# Questions at the interface of a nanobody and a recombinase

The target is a recombinase family protein from Lachnospiraceae: MQIYGYHRTSTKEQHLDRGIQEIERYCNEHEMALTNIFTDQETGKNFNRPRYTVLVEDVLRPGDILIVTELDRLGRNKYDTMQQIQRIKNMGVRLMVLELPTTLMDLSVMDNAMANYIKTNAFKKKE

The starting binder is a nanobody, numbered sequentially along its chain: DVQLVESGGGLVQPGGSLRLSCAASESISSLGLMAWYRQGPGEQRELVAVIYNGGGARYADSVKGRFTISRDNAKNMVYLLMSNLRPEDTAVYYCNRKYGEPWGQGTQVTVSS

The two are predicted to dock like this:
């Protein structure tokens, strides 16, 4: 079992990526040995996620944990995000979403909680 | 408590190189995130580099391209290879797990002509 983070940053300022720090802090507080964090840089032109692609295609294995701060880190829109959630589920990987406390608790309820959250409020963009 | 012993510091001229070592009393693979920090004269301790258990690394902007953090989990060692050293790199360097205490004595790096 390996524990990975994924983050996609839009900030130009280094040091200010609170998402990376949030994942690191969560793992430290819960005594989870974080294996790596994969990070993509958002550009103003394209939704480019080469590190995510490597992570999902070549790195993640059944029984691994993937940590993100929020679901919109996984996709460019609602459909893409839902596809990525299903892909991660089908790989046997546990998706933990720091903004969704139910994903931090029990795998057996995770599928329904994520689906309901997506349908109701997960894609209301914050400013 | 985890004991961390830093070594490898010294006096070096600008442009020089040093390799710092950190020996841990416990398995660093169990400790998770390891980091190097530094504290210059009259300054607060600042993060220099972080290394994850799997070997991925992050660096402060001031040292990117010049410093390399590494770890050897089998030997319980963390390293900091410092290249192209500058006077502003003068500090006591500390190794710790990120968010960890207590701190070791550190190792002094002095970059001066």
């Amino acid at each position: 079992m390996q524990i990975y983070g994924y983050h996609r940053t839009s900030t130009k300022e280094q040091h200010l990526d609170r998402g990376i720090q949030e994942i690191e802090r969560y793992c430290n507080e819960h005594e989870m040995a974080l294996t790596n964090i994969f990070t993509d840089q958002e550009t103003g032109k394209n939704f480019n996620r080469p590190r995510y692609t490597v992570l999902v295609e070549d790195v993640l294995r059944p029984g691994d944990i993937l940590i993100v701060t929020e679901l919109d880190r996984l996709g460019r829109n609602k459909y893409d995000t839902m596809q990525q959630i299903q892909r991660i589920k089908n790989m046997g990987v546990r998706l933990m979403v720091l903004e969704l406390p139910t994903t931090l608790m029990d795998l057996s309820v995770m599928d329904n909680a994520m689906a309901n959250y997506i349908k109701t409020n997960a894609f209301k963009k914050k400013e | 408590d985890v004991q961390l012993v830093e070594s490898g510091g010294g006096l070096v001229q600008p442009g020089g190189s040093l390799r710092l070592s950190c020996a841990a009393s416990e398995s660093i693979s169990s400790l998770g995130l390891m980091a190097w920090y530094r504290q210059g004269p009259g300054e607060q301790r600042e993060l220099v580099a972080v290394i994850y258990n799997g070997g991925g690394a992050r660096y402060a902007d001031s040292v990117k391209g010049r410093f390399t953090i590494s770890r050897d989990n089998a030997k319980n060692m963390v390293y900091l290879l410092m290249s192209n050293l500058r006077p502003e790199d003068t500090a006591v360097y500390y190794c710790n797990r990120k968010y960890g205490e207590p701190w070791g004595q550190g190792t002094q790096v002095t970059v001066s002509s």

Nothing here rests on binding measurements; every structure and effect is predicted.

## CDR2 and its CDR3 partners

The binder's Tyr52 hydrogen-bonds to target Glu24 and lies against Leu34, Asn36 and Ile37, while its Arg97 has no stable partner. With phenylalanine in place of Tyr52 and tyrosine in place of Arg97, does the binder become less sticky? Yes, it is predicted to be far less sticky, with no reliable placement on the target. The missing hydroxyl at 52 may matter, but either mutation could be responsible.

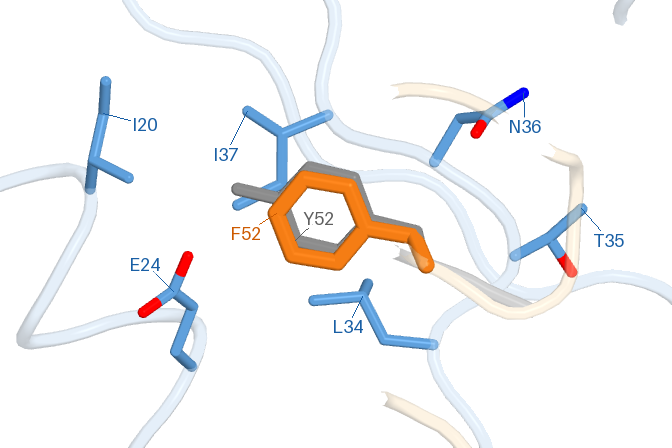
Phenylalanine (orange) replaces Tyr52 (gray), overlaid on the earlier pose near target Glu24 and Ile37 (blue). Only one of the repeated predictions is pictured each time, with dashes for its possible hydrogen bonds; the discussion ignores those that don't recur across predictions.

The binder's Tyr99 rests on the target helix at Glu24, Arg25 and Asn28. Does arginine in place of Tyr52, with aspartate in place of Tyr99, gain affinity? No, predicted affinity falls sharply, and no convincing complex forms. Two rings are gone, and aspartate may repel Glu24.

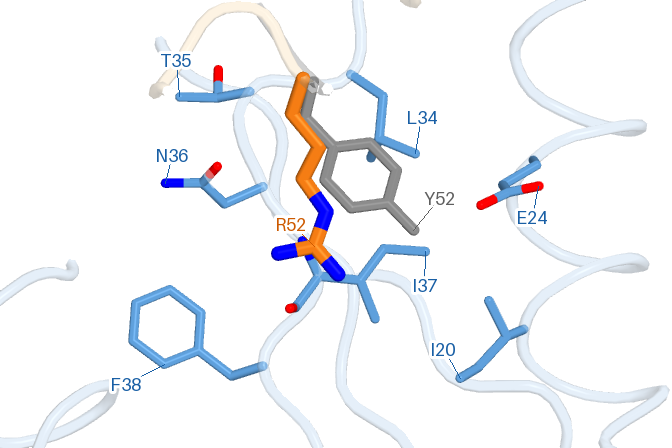
Arginine replaces Tyr52, overlaid on the earlier pose near target Glu24 and Asn36.

Does phenylalanine in place of Tyr52, the partner of target Glu24, impair binding when paired with lysine in place of the unengaged Arg97? Yes, modelled binding is badly impaired and docking becomes uncertain. Position 97 keeps its charge, so suspicion of the missing hydroxyl grows.

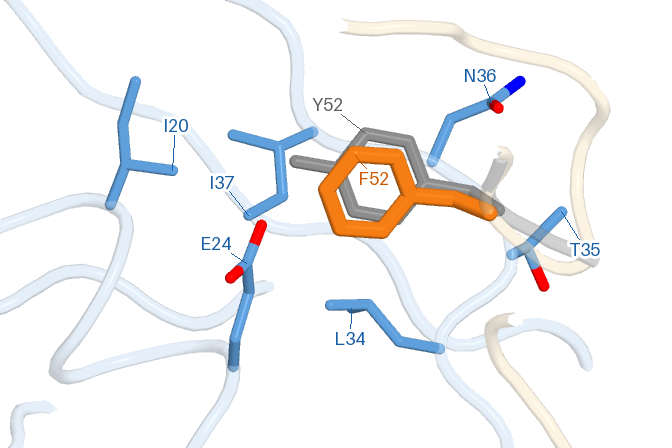
Phenylalanine replaces Tyr52, superimposed near target Glu24 and Leu34.

The binder's Gly54 hydrogen-bonds to target Thr35, backbone to backbone. Is asparagine in place of Gly54, with threonine in place of Arg97, an upgrade? No, a large predicted downgrade, without a dependable pose. The turn may need glycine's flexibility, or Arg97 may support its own loop.

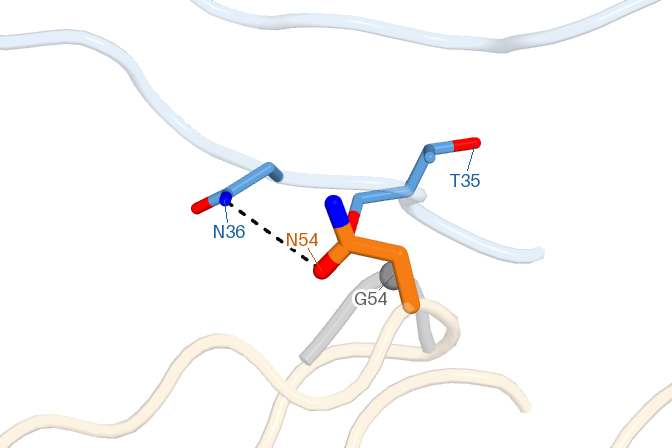
Asparagine replaces Gly54 beside target Thr35 and Asn36.

The binder's Asn53 pairs its backbone with target Leu34, and its Gly56 grazes target Asn36. With serine in place of Asn53 and asparagine in place of Gly56, is the binder less sticky? Yes, much less in the prediction, which finds no trustworthy arrangement. Perhaps the loop changes shape.

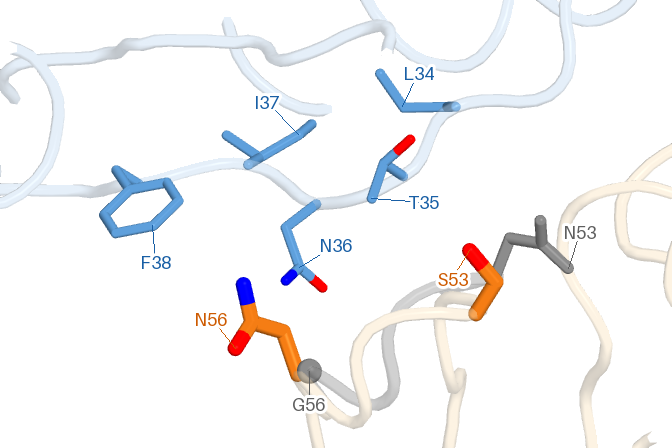
Serine replaces Asn53 and asparagine replaces Gly56, superimposed along target Leu34 to Phe38.

## CDR1 and the target helix

Neither Gly32 nor Gly100 of the binder touches the target consistently. Does phenylalanine in place of Gly32, with arginine in place of Gly100, gain affinity? Yes, predicted affinity improves, and this variant succeeds the starting nanobody as the best design so far.

Phe32 settles against target Cys27, Met32, Ala33 and Leu34. Arg100 finds no lasting partner, but the binder's Arg97 now hydrogen-bonds to target Asn28 and forms a salt bridge with Glu31. Covering a hydrophobic patch with a ring is a plausible source of the gain, although this step does not separate the mutations. Both carry forward.

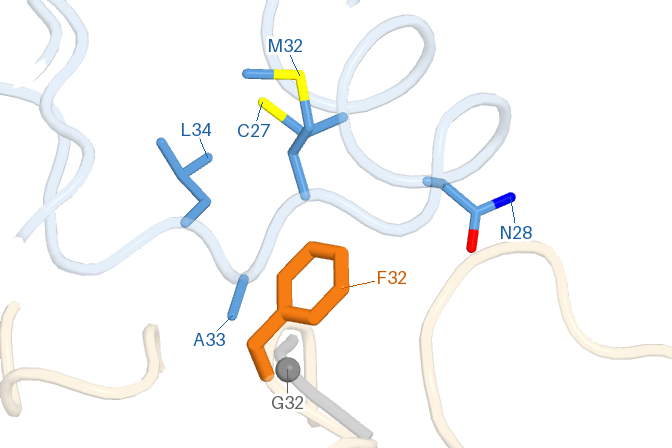
Phenylalanine replaces Gly32 beside target Cys27, Met32, Ala33 and Leu34.

The binder's Arg58 leans on target Ile20 and salt-bridges Glu24, the carboxylate that Tyr52 also holds. Does serine in place of Tyr52, with lysine in place of Arg58, impair binding? Yes, predicted binding suffers severely, leaving no credible pose. Serine probably cannot reach as far as tyrosine, and lysine lacks arginine's broad hydrogen-bonding head.

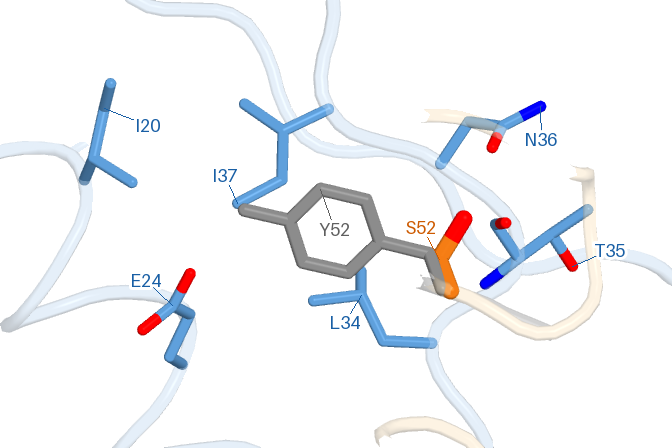
Serine replaces Tyr52, superimposed near target Ile20, Glu24 and Ile37.

The binder's Phe32 covers the hydrophobic patch, and its Gly56 now makes a backbone hydrogen bond to target Asn36. Is leucine in place of Phe32, with asparagine in place of Gly56, an upgrade? No, a steep computed downgrade. Leu32 touches target Glu31 instead of the patch. Asn56 still bonds to target Asn36, but the binder's Arg58 loses its bridge to Glu24. Both losses probably contribute.

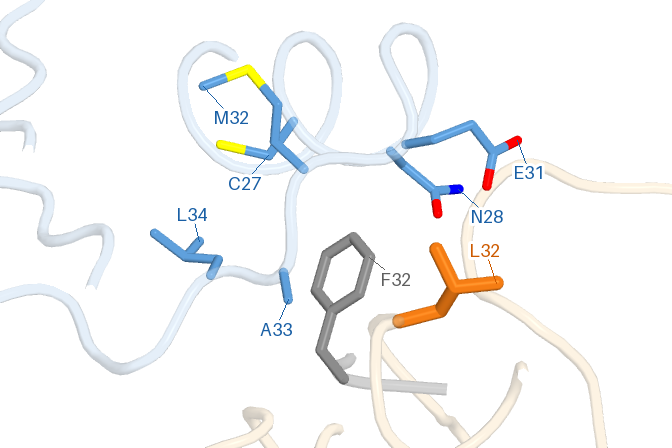
Leucine replaces Phe32 near target Glu31 and Met32.

## Around target Glu24

The binder's Gly55 only brushes target Thr35 and Asn36. With leucine in place of Gly55 and tyrosine in place of the salt-bridging Arg58, does the binder become less sticky? Yes, it is expected to be far less sticky, and its position is unresolved. Tyrosine cannot supply the charge, and leucine may strain the turn.

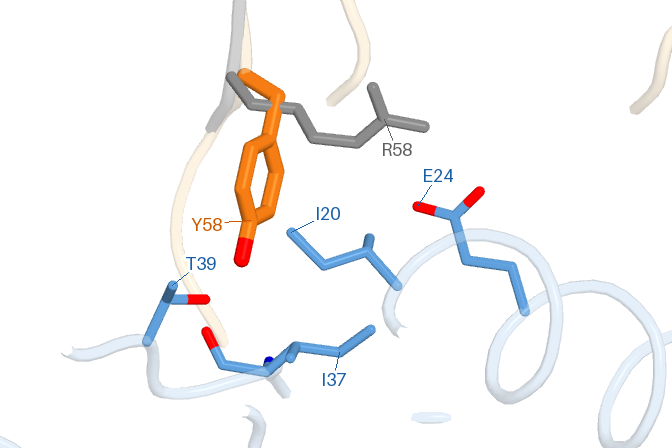
Tyrosine replaces Arg58, superimposed near target Ile20 and Glu24.

The binder's Lys98 also salt-bridges target Glu24, alongside the hydrogen bond from Tyr52. Does methionine in place of Tyr52, with arginine in place of Lys98, gain affinity? No, computed affinity drops greatly, with no clear docking. Since the charge survives, the lost tyrosine is the likelier cause.

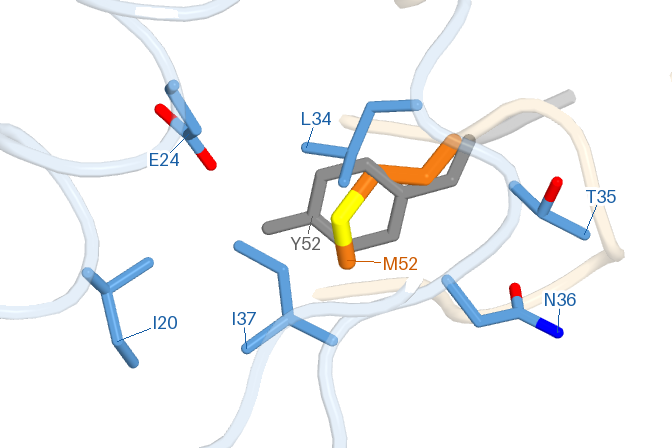
Methionine replaces Tyr52, superimposed near target Glu24 and Leu34.

The binder's Tyr52 and Tyr99 both press against target Glu24. Does methionine in place of Tyr52, with tryptophan in place of Tyr99, impair binding? Yes, heavily in the model, and no reliable complex emerges. Methionine presumably cannot stand in for the ring and hydroxyl; tryptophan's own effect is unknown.

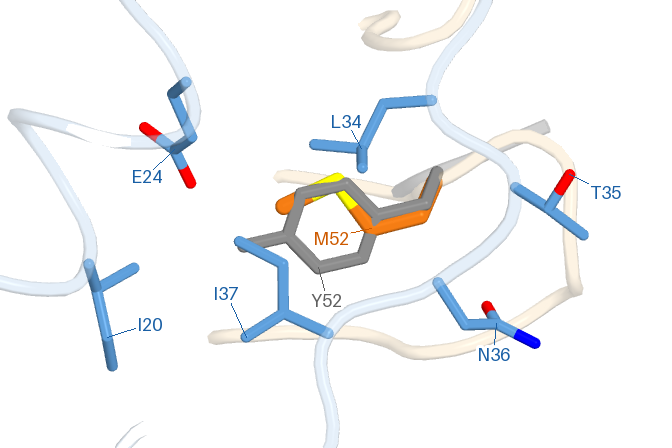
Methionine replaces Tyr52, superimposed near target Glu24, Asn36 and Ile37.

Is isoleucine in place of the lightly touching Gly55, with proline in place of the salt-bridging Lys98, an upgrade? No, a major predicted downgrade, with no settled pose. A positive charge beside target Glu24 disappears, and both new residues may restrict their loops.

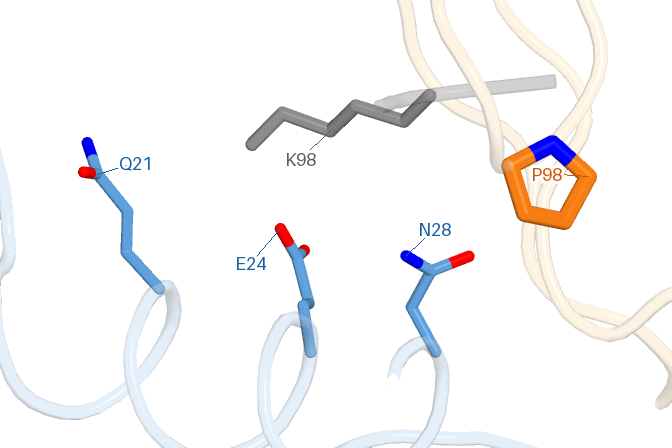
Proline replaces Lys98, superimposed near target Gln21, Glu24 and Asn28.

## The target loop and its flanks

The binder's Asn53 holds the backbone of target Leu34, while its Tyr99 lies on the helix. With alanine in place of Asn53 and glycine in place of Tyr99, is the binder less sticky? Yes, it is predicted to be less sticky. Ala53 keeps the backbone bond and touches target Ala33, whereas Gly99 has no stable contact, which points to the missing ring.

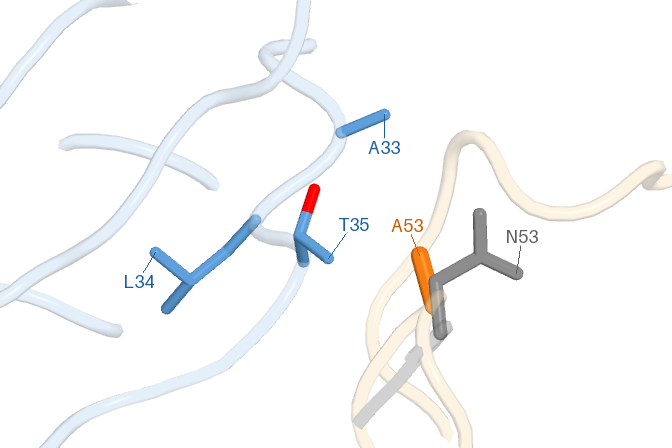
Alanine replaces Asn53 beside target Ala33, Leu34 and Thr35.

Recall that the binder's Gly56 bonds to target Asn36, and its Arg58 to target Glu24. Does serine in place of Gly56, with tryptophan in place of Arg58, gain affinity? No, modelled affinity is much reduced, and placement is doubtful. Lost charge, added bulk or a stiffer turn could explain it.

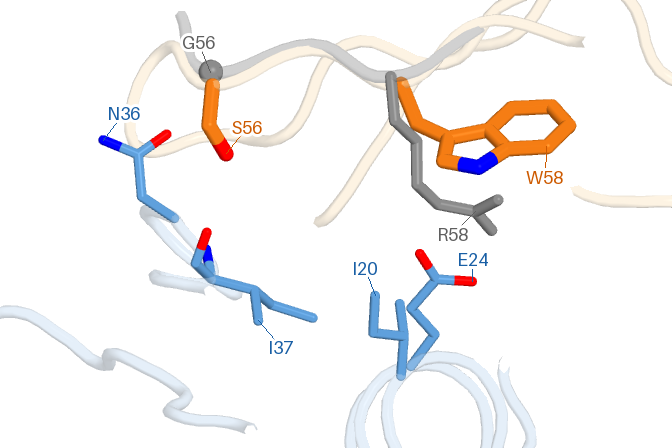
Tryptophan replaces Arg58 and serine replaces Gly56, superimposed near target Ile20, Glu24 and Asn36.

In the best design so far, Arg97 engages target Asn28 and Glu31. Does methionine in place of the backbone-paired Asn53, with serine in place of Arg97, impair binding? Yes, predicted binding is greatly impaired. Met53 preserves the backbone bond and meets target Ala33, but Ser97 holds nothing steadily, so losing arginine is the likelier cause.

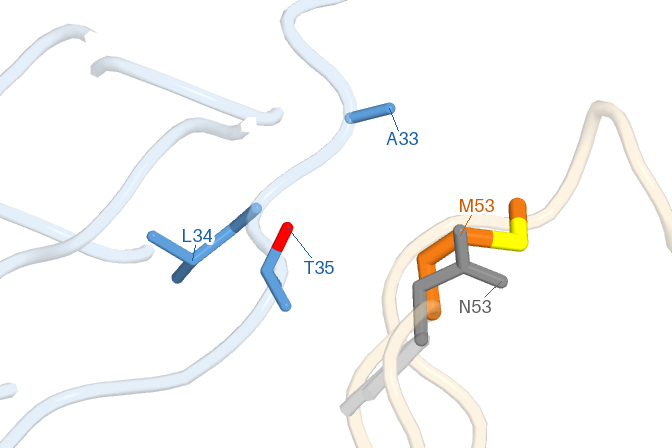
Methionine replaces Asn53 beside target Ala33, Leu34 and Thr35.

The binder's Met34 has no regular target contact, and its Asn53 bonds only through the backbone. Is leucine in place of Met34, with arginine in place of Asn53, an upgrade? Yes, a predicted upgrade, and both mutations join the best design so far.

Arg53 keeps the backbone bond to target Leu34 and adds hydrogen bonds to Gln2 and Thr35. The binder's own Leu34 stays unengaged, while its Arg100 takes over from Arg97 at target Asn28 and Glu31. The long polar reach of Arg53 probably helps, though leucine could contribute indirectly.

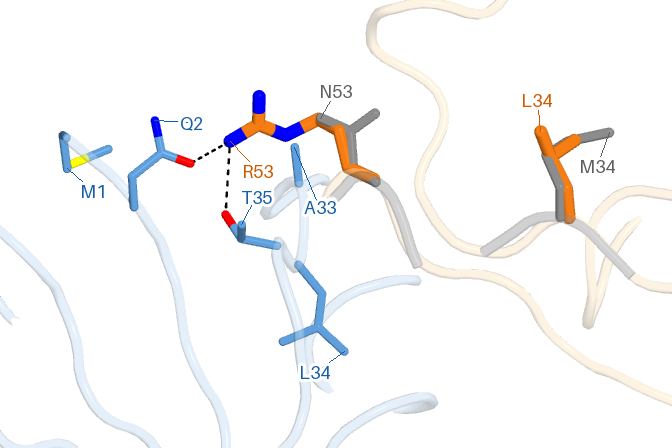
Arginine replaces Asn53 and leucine replaces Met34, shown with target Gln2, Leu34 and Thr35.

The binder's Phe32 now covers target Asn28 as well as the hydrophobic patch, and its Gly55 skims target Thr35 and Asn36. With asparagine in place of Phe32 and serine in place of Gly55, is the binder less sticky? Yes, far less by prediction. Asn32 touches target Ala33 and Leu34 and bonds to the latter's backbone, but gives up Cys27, Asn28 and Met32. Ser55 has no lasting contact. The new bond apparently cannot repay the lost packing, and serine may also disturb the turn.

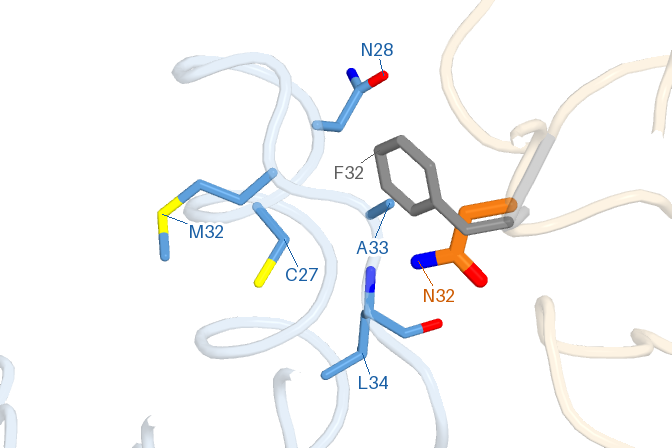
Asparagine replaces Phe32 near target Cys27, Met32, Ala33 and Leu34.

## What this target wants

The best design overall carries Phe32, Leu34, Arg53 and Arg100, and has a confidently modelled interface with far better predicted binding than the start: DVQLVESGGGLVQPGGSLRLSCAASESISSLFLLAWYRQGPGEQRELVAVIYRGGGARYADSVKGRFTISRDNAKNMVYLLMSNLRPEDTAVYYCNRKYREPWGQGTQVTVSS

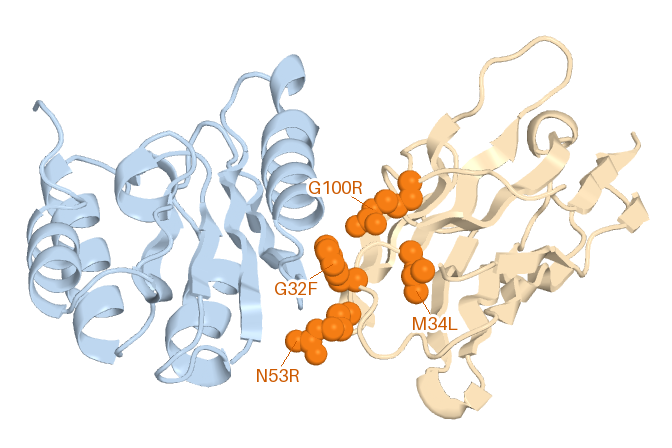
The final complex shows the target in pale blue, the binder in pale orange and the mutated side chains as orange spheres.

The predictions favor surrounding target Glu24 with the binder's Tyr52, offering a ring and a hydroxyl, and the positive charges of Arg58 and Lys98. The binder's Leu33 and Tyr99 add packing on that helix. An aromatic ring at binder position 32 suits the patch of target Cys27, Met32, Ala33 and Leu34.

They also favor backbone pairing from binder positions 53 and 54 to target Leu34 and Thr35, a long hydrogen-bond donor at 53, and an arginine at 97 or 100 within reach of target Asn28 and Glu31.

They disfavor replacing the binder's Tyr52, shrinking Phe32 or Tyr99, removing those positive charges, or adding side chains to the glycines at 54 to 56. Because every step pairs two mutations, each preference for a single position remains an inference.